# Antibody contacts with a DUF1858 domain-containing protein

The target was a DUF1858 domain-containing protein from the Parcubacteria group: MKITKDTILGELLEQYPKAEEVLREYLGDAPCLTCPGKMYDTIGNGALIHGLPEAEVDAMVADIQKMIEQKKLEK

The starting antibody Fv, with VH and VL each numbered sequentially, was: VH: QVQLKESGPGLVAPSQSLSITCTVSGFSLTDKIVNWVRQPPGKGLEWLGMIFLNGNTAYNSALKSRLSISKDNSKSQVFLKMNSLHTDDTARYYCARRENRALGYWGQGTTLTVSS VL: DIQMTQSPASLSASVGETVTITCRASGNVLYNLAWYQQKQGKSPQLLVYYAIMLEDGVPSRFSGSGSGTQYSLKINSLQPEDFGSYYCQHYAGDSKTFGGGTKLEIK

All structures, and all judgments of whether a mutation helped binding, were computed rather than measured.

## The VL rim and the VH contacts

The first mutant combined VL Leu30His and Tyr91Lys. Both original residues grazed target Gly51, and the tyrosine also reached target Pro53. Predicted binding was far worse than for the parent sequence, meaning the best design so far, which stayed in place unless a mutant improved on it. No reliable bound structure emerged, and such light contacts did not explain the loss.

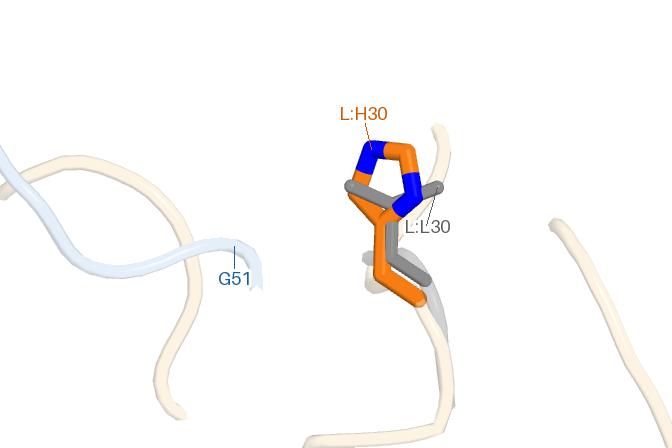
VL Leu30His beside target Gly51, with the old side chain gray, the new one orange and the target blue. Only one of the repeated predictions is pictured each time, with dashes for its possible hydrogen bonds; some don't hold up in repeat predictions, and the text doesn't count them.

VH Ile33Arg came with VH Arg98His. The isoleucine had rested on target Glu25 and Tyr26, while the arginine hydrogen-bonded to the target Tyr26 backbone and formed a salt bridge with target Glu56. This mutant was expected to bind far less avidly than the parent sequence. It could not be placed with confidence. Arginine may have crowded the isoleucine's site, and the shorter, mostly neutral histidine probably could not maintain the salt bridge.

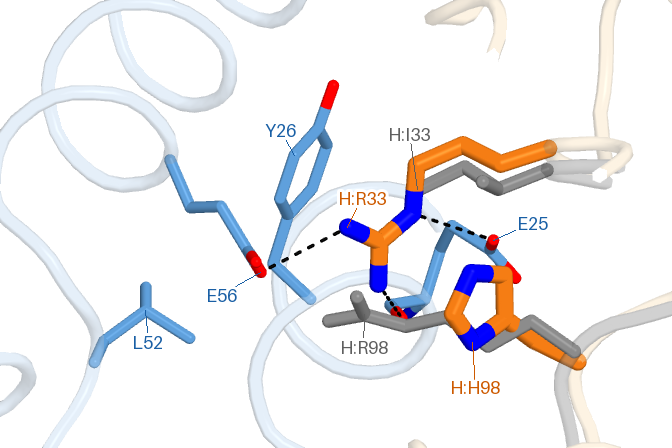
VH Ile33Arg and Arg98His with target Glu25, Tyr26 and Glu56.

VH Asn54Arg and Arg98Tyr replaced that same arginine and an asparagine whose backbone bonded to target Asp63. Against the parent sequence, the pair was predicted to make a much poorer binder. The binding mode was uncertain, but tyrosine could offer target Glu56 no positive charge, a plausible cost.

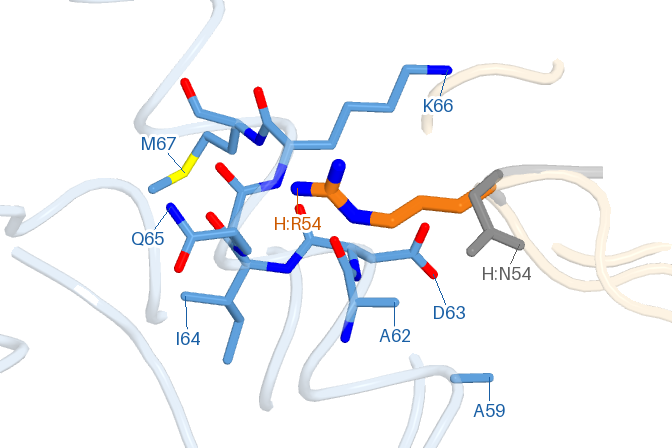
VH Asn54Arg, overlaid on the parent's pose, near target Ala59, Asp63 and Lys66.

VH Phe52Trp enlarged a ring lying against target Tyr26, Glu56 and Ala59, while VL Asp94Ser changed a residue skimming target Pro53 and Ala55. The computed comparison with the parent sequence came out far worse. No dependable pose was found; tryptophan may have been too bulky for the space beside the target helices.

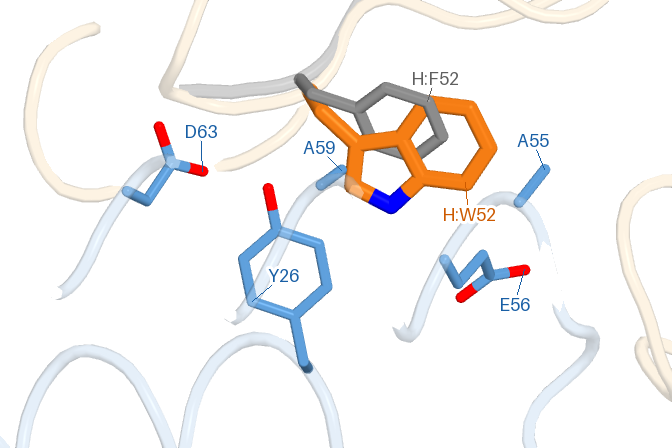
VH Phe52Trp, overlaid on the parent's pose, near target Tyr26, Glu56 and Ala59.

## CDR-H2 and the surrounding loops

VH Asn54Ser shortened the residue resting on target Asp63, and VH Ala58Asn altered one with no lasting target contact. The mutant was expected to bind more avidly than the parent sequence, and both mutations were carried forward. Serine kept the backbone hydrogen bond to target Asp63 and added a side-chain bond, while the new asparagine made no steady contact. A small hydroxyl donor suits a carboxylate, although neither mutation was tested alone.

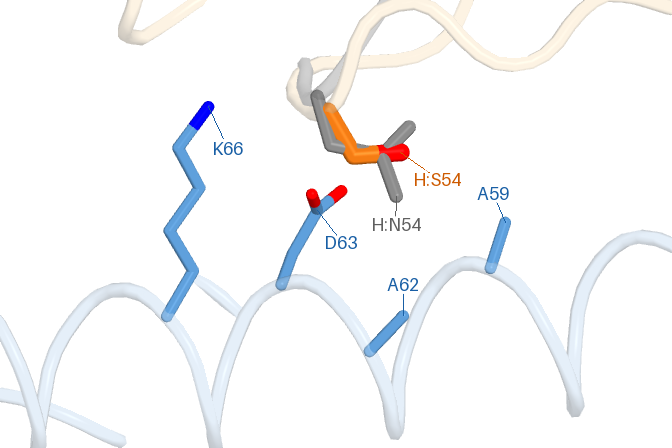
VH Asn54Ser with target Ala59, Asp63 and Lys66.

VH Leu53His and Arg98His changed the leucine lying across target Glu25, Tyr26 and Asp63, and the arginine paired with target Glu56. Against the new parent sequence, they were predicted to leave a much poorer binder. The complex could not be modelled confidently. Loss of nonpolar packing, of the salt bridge, or of both could have been responsible.

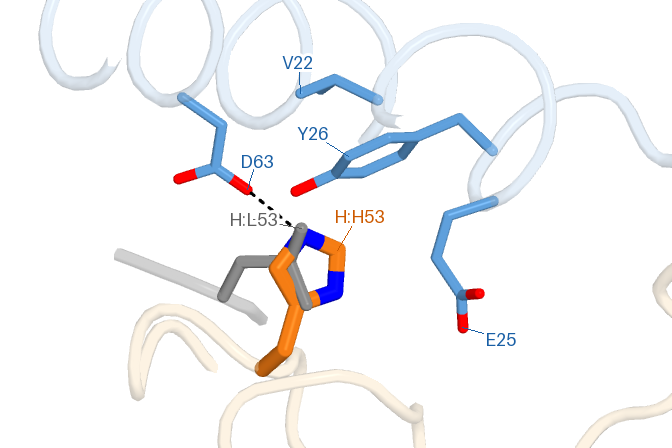
VH Leu53His among target Val22, Glu25, Tyr26 and Asp63.

VH Leu103Ala and VL Ala92Gly each trimmed a side chain. The leucine had no stable target contact, and the alanine brushed target Gly51 and Pro53. Predicted binding was better than for the parent sequence, so both were kept. Glycine brushed the same residues, and VH Ala103 still made no steady contact. The contacts did not explain the gain.

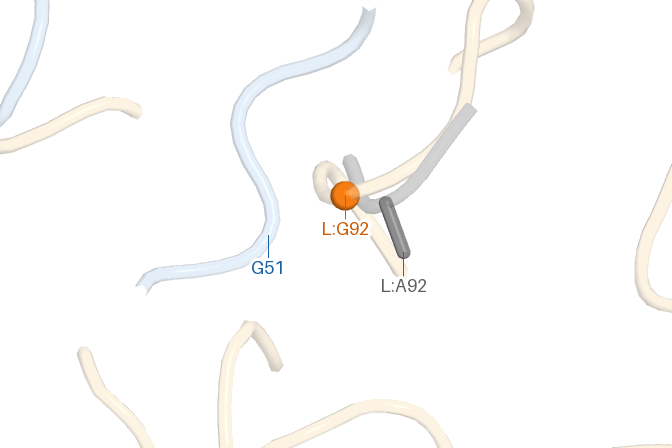
VL Ala92Gly beside target Gly51.

VH Lys32Leu and Ser54His replaced the salt-bridge partner of target Glu25 and the serine bonded to target Asp63. This mutant was expected to bind much less avidly than the parent sequence. Histidine retained the hydrogen bonds and leaned on target Asp63 and Lys66, but the new leucine scarcely reached target Glu25. The pose shifted, and VH Leu53 lost contact with that glutamate. The missing charge pair may have outweighed the added packing.

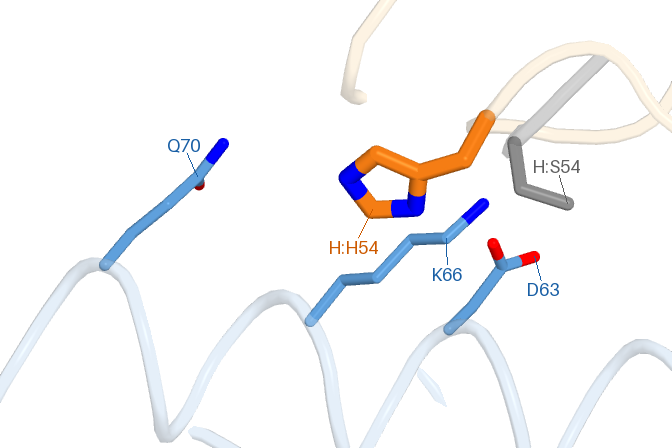
VH Ser54His with target Asp63, Lys66 and Gln70.

## CDR-H1 and the edges of the site

VH Lys32Tyr again replaced the lysine facing target Glu25, and VL Tyr49Leu changed a framework residue grazing target Ala30. Against the parent sequence, the prediction was a far poorer binder. No trustworthy pose emerged. Like leucine, tyrosine at VH position 32 lacked a positive charge, suggesting that the salt bridge mattered.

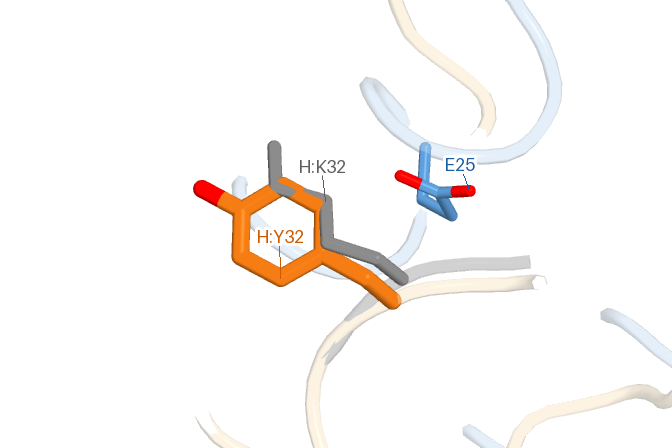
VH Lys32Tyr beside target Glu25.

VL Gly92Asp and Asp94Tyr altered CDR-L3, where the glycine lightly touched target Gly51 and Pro53, and the aspartate skimmed target Pro53 through Ala55. Computed binding fell far below that of the parent sequence. The bound arrangement was unresolved; larger side chains may have crowded this target loop.

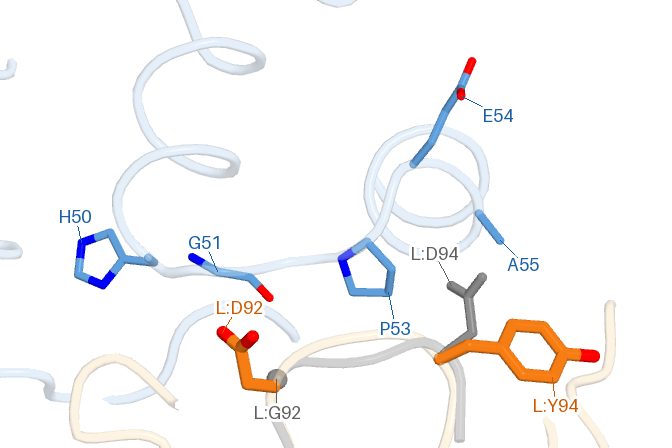
VL Gly92Asp and Asp94Tyr near target Gly51, Pro53, Glu54 and Ala55.

VH Asp31Ser changed a residue barely reaching target Glu25, and VH Ser54Asp replaced the hydroxyl bonded to target Asp63. The mutant was expected to bind far less avidly than the parent sequence. VH Ser31 remained peripheral. VH Asp54 kept the backbone bond but brought its negative charge close to target Asp63, and VH Arg98 no longer lay against target Tyr26. Repulsion between the carboxylates was a likely contributor.

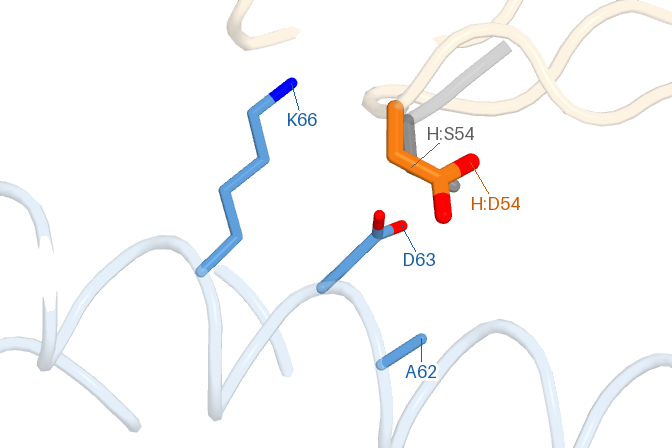
VH Ser54Asp with target Ala62, Asp63 and Lys66.

VH Ile33Gln and VL Tyr50Gln replaced the isoleucine on target Glu25 and Tyr26 and a ring on target Ala30 and Pro31. Against the parent sequence, they were predicted to give a much poorer binder. VH Gln33 preserved the old contacts and added a hydrogen bond to target Tyr26, but VL Gln50 lost steady contact. Although VH Asn100 settled against target Asp29, VH Arg98 lost its bonds to the target backbone and its packing. These losses probably outweighed the gains.

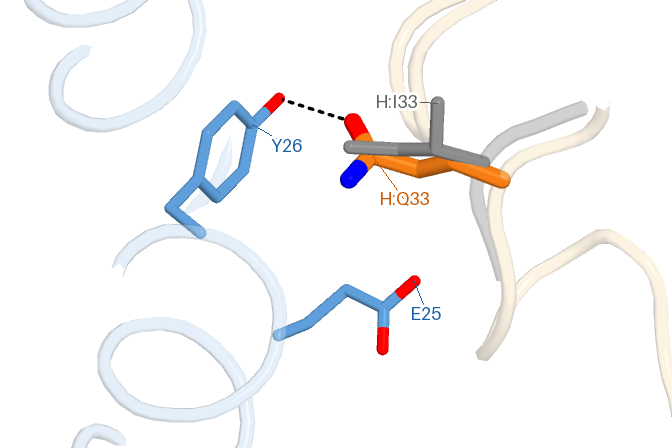
VH Ile33Gln with target Glu25 and Tyr26.

## CDR-H3 and the surface around target Tyr26

VH Leu53Thr and Asn100Gln changed the leucine spanning target Glu25, Tyr26 and Asp63, and the asparagine bonded to the target Asp29 backbone. The computed result was far worse than for the parent sequence. Glutamine engaged target Asp29 more extensively, while threonine traded the leucine's packing for a hydrogen bond to target Asp63. VH Ser54 lost its side-chain bond there, and VH Arg98 its packing against target Tyr26. New polar contacts apparently could not replace a close fit.

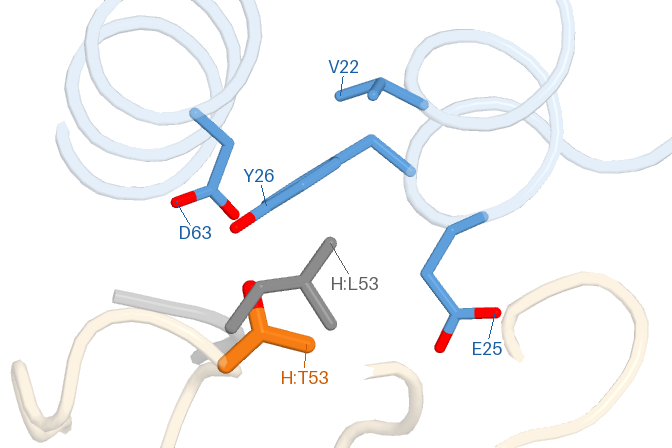
VH Leu53Thr among target Val22, Glu25, Tyr26 and Asp63.

VH Arg98Lys accompanied VL Asp94Gly, at the rim near target Pro53. The arginine had bonded to the backbone of target Glu25 and Tyr26, rested on that tyrosine and paired with target Glu56. The mutant was expected to bind much less avidly than the parent sequence. Lysine kept only the backbone bonds, glycine grazed only target Pro53, and VH Leu53 left target Tyr26, though VH Asn100 and Arg101 gained contacts. Charge alone seemed insufficient: arginine's broad guanidinium group can engage several partners at once.

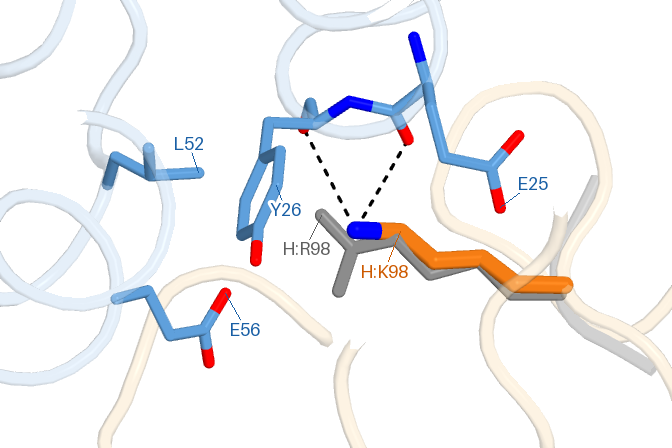
VH Arg98Lys with target Glu25, Tyr26 and Glu56.

VH Phe52Asn removed the ring against target Tyr26, Glu56 and Ala59, and VL Asp94Lys reversed a charge near target Glu54. Against the parent sequence, a far poorer binder was predicted. No convincing complex emerged. Asparagine may have underfilled the space that tryptophan seemed to overfill, although both mutants also changed VL Asp94.

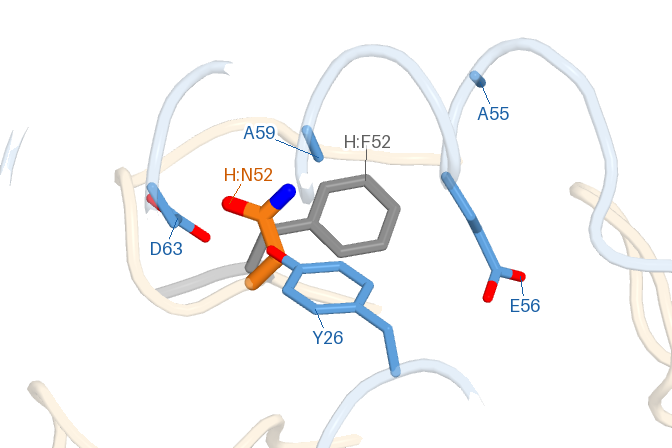
VH Phe52Asn, overlaid on the parent's pose, near target Tyr26, Glu56 and Ala59.

VH Arg101Lys came with VL Gly92Asn, beside target Gly51 and Pro53. The arginine had nestled against target Tyr26, Leu27 and Leu52 while bonding to the backbone of target His50 and Gly51. Predicted binding was far below that of the parent sequence. The pose was uncertain. Lysine may have failed to bridge those carbonyls, or asparagine may have crowded the loop.

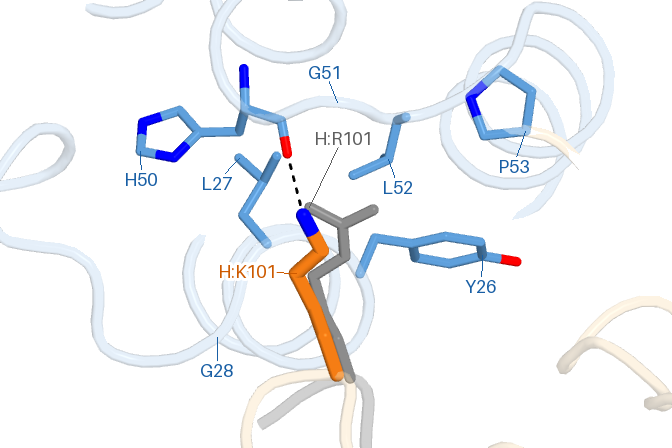
VH Arg101Lys among target Tyr26, Leu27, His50, Gly51 and Leu52.

## The target loop at Asp29

VH Phe52Arg and Asn100Ile replaced the ring beside target Tyr26 and the amide bonded to the target Asp29 backbone. This mutant was expected to bind far less avidly than the parent sequence. Arginine bonded to target Tyr26 and formed a salt bridge with target Asp63, but isoleucine made no lasting contact. VH Leu53 and Ser54 exchanged established contacts for others, and VH Asp31 approached the like charge of target Glu21. The new salt bridge evidently did not offset the disruption.

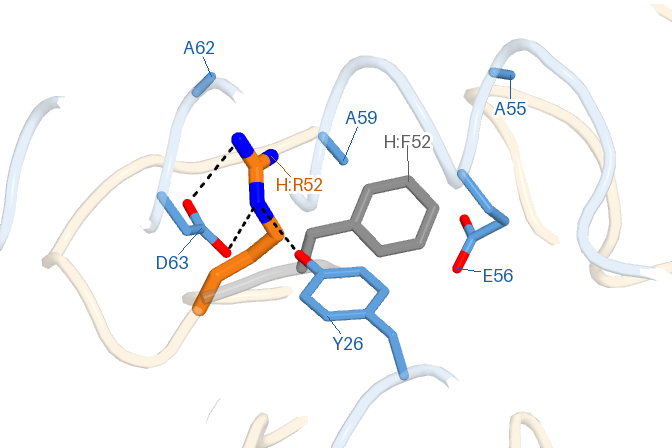
VH Phe52Arg with target Tyr26, Glu56, Ala59 and Asp63.

VL Met53Arg and Glu55Arg changed a methionine grazing target Ala30 and a glutamate without steady target contact. Against the parent sequence, they were predicted to make a better binder, and both were retained. VL Arg53 formed a salt bridge with target Asp29 and rested on target Ala30. VL Tyr49 and VH Asn100 gained contacts with that aspartate, while VH Leu53 left target Glu25. VL Arg55 made no stable contact, but its charge may also have suited this acidic surface.

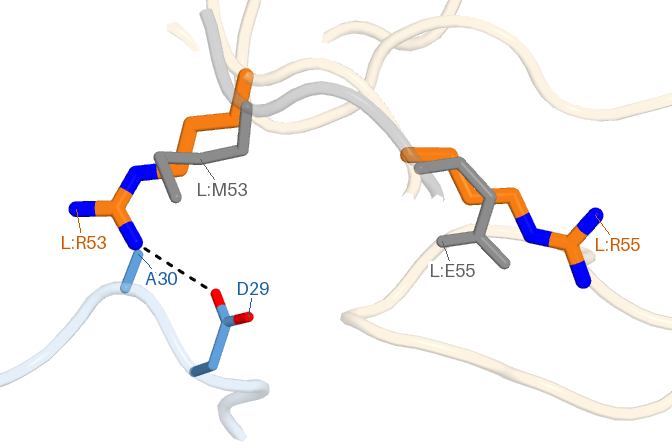
VL Met53Arg and Glu55Arg with target Asp29 and Ala30.

## The whole interface

The best design carried VH Asn54Ser, Ala58Asn and Leu103Ala with VL Met53Arg, Glu55Arg and Ala92Gly. Its interface was confidently modelled, and it was predicted to bind far better than the starting design.

Its sequence was: VH: QVQLKESGPGLVAPSQSLSITCTVSGFSLTDKIVNWVRQPPGKGLEWLGMIFLSGNTNYNSALKSRLSISKDNSKSQVFLKMNSLHTDDTARYYCARRENRAAGYWGQGTTLTVSS VL: DIQMTQSPASLSASVGETVTITCRASGNVLYNLAWYQQKQGKSPQLLVYYAIRLRDGVPSRFSGSGSGTQYSLKINSLQPEDFGSYYCQHYGGDSKTFGGGTKLEIK

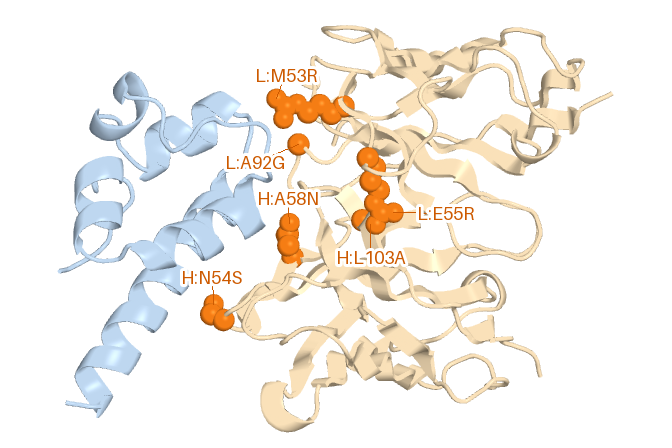
The final complex, with the target pale blue, the binder pale orange and side chains differing from the start as orange spheres.

The predictions favored close packing around target Tyr26, supplied by aliphatic VH Ile33 and Leu53, aromatic VH Phe52, and VH Arg98 and Arg101, which also bonded to the target backbone. Around this center they favored positive charges facing acids: VH Lys32 at target Glu25, VH Arg98 and VL Lys96 at target Glu56, and VL Arg53 at target Asp29. The preferred design also had a small hydroxyl donor at VH 54 for target Asp63, a short amide at VH 100, tyrosines at VL 49 and 50, and glycine at VL 92.

They disfavored replacing either VH Arg98 or Arg101, even with lysine, resizing VH Phe52, making the packing residues polar, placing an acid beside target Asp63, or adding bulk at VL 92. Because every mutant carried paired mutations, these preferences for single positions remained inferences.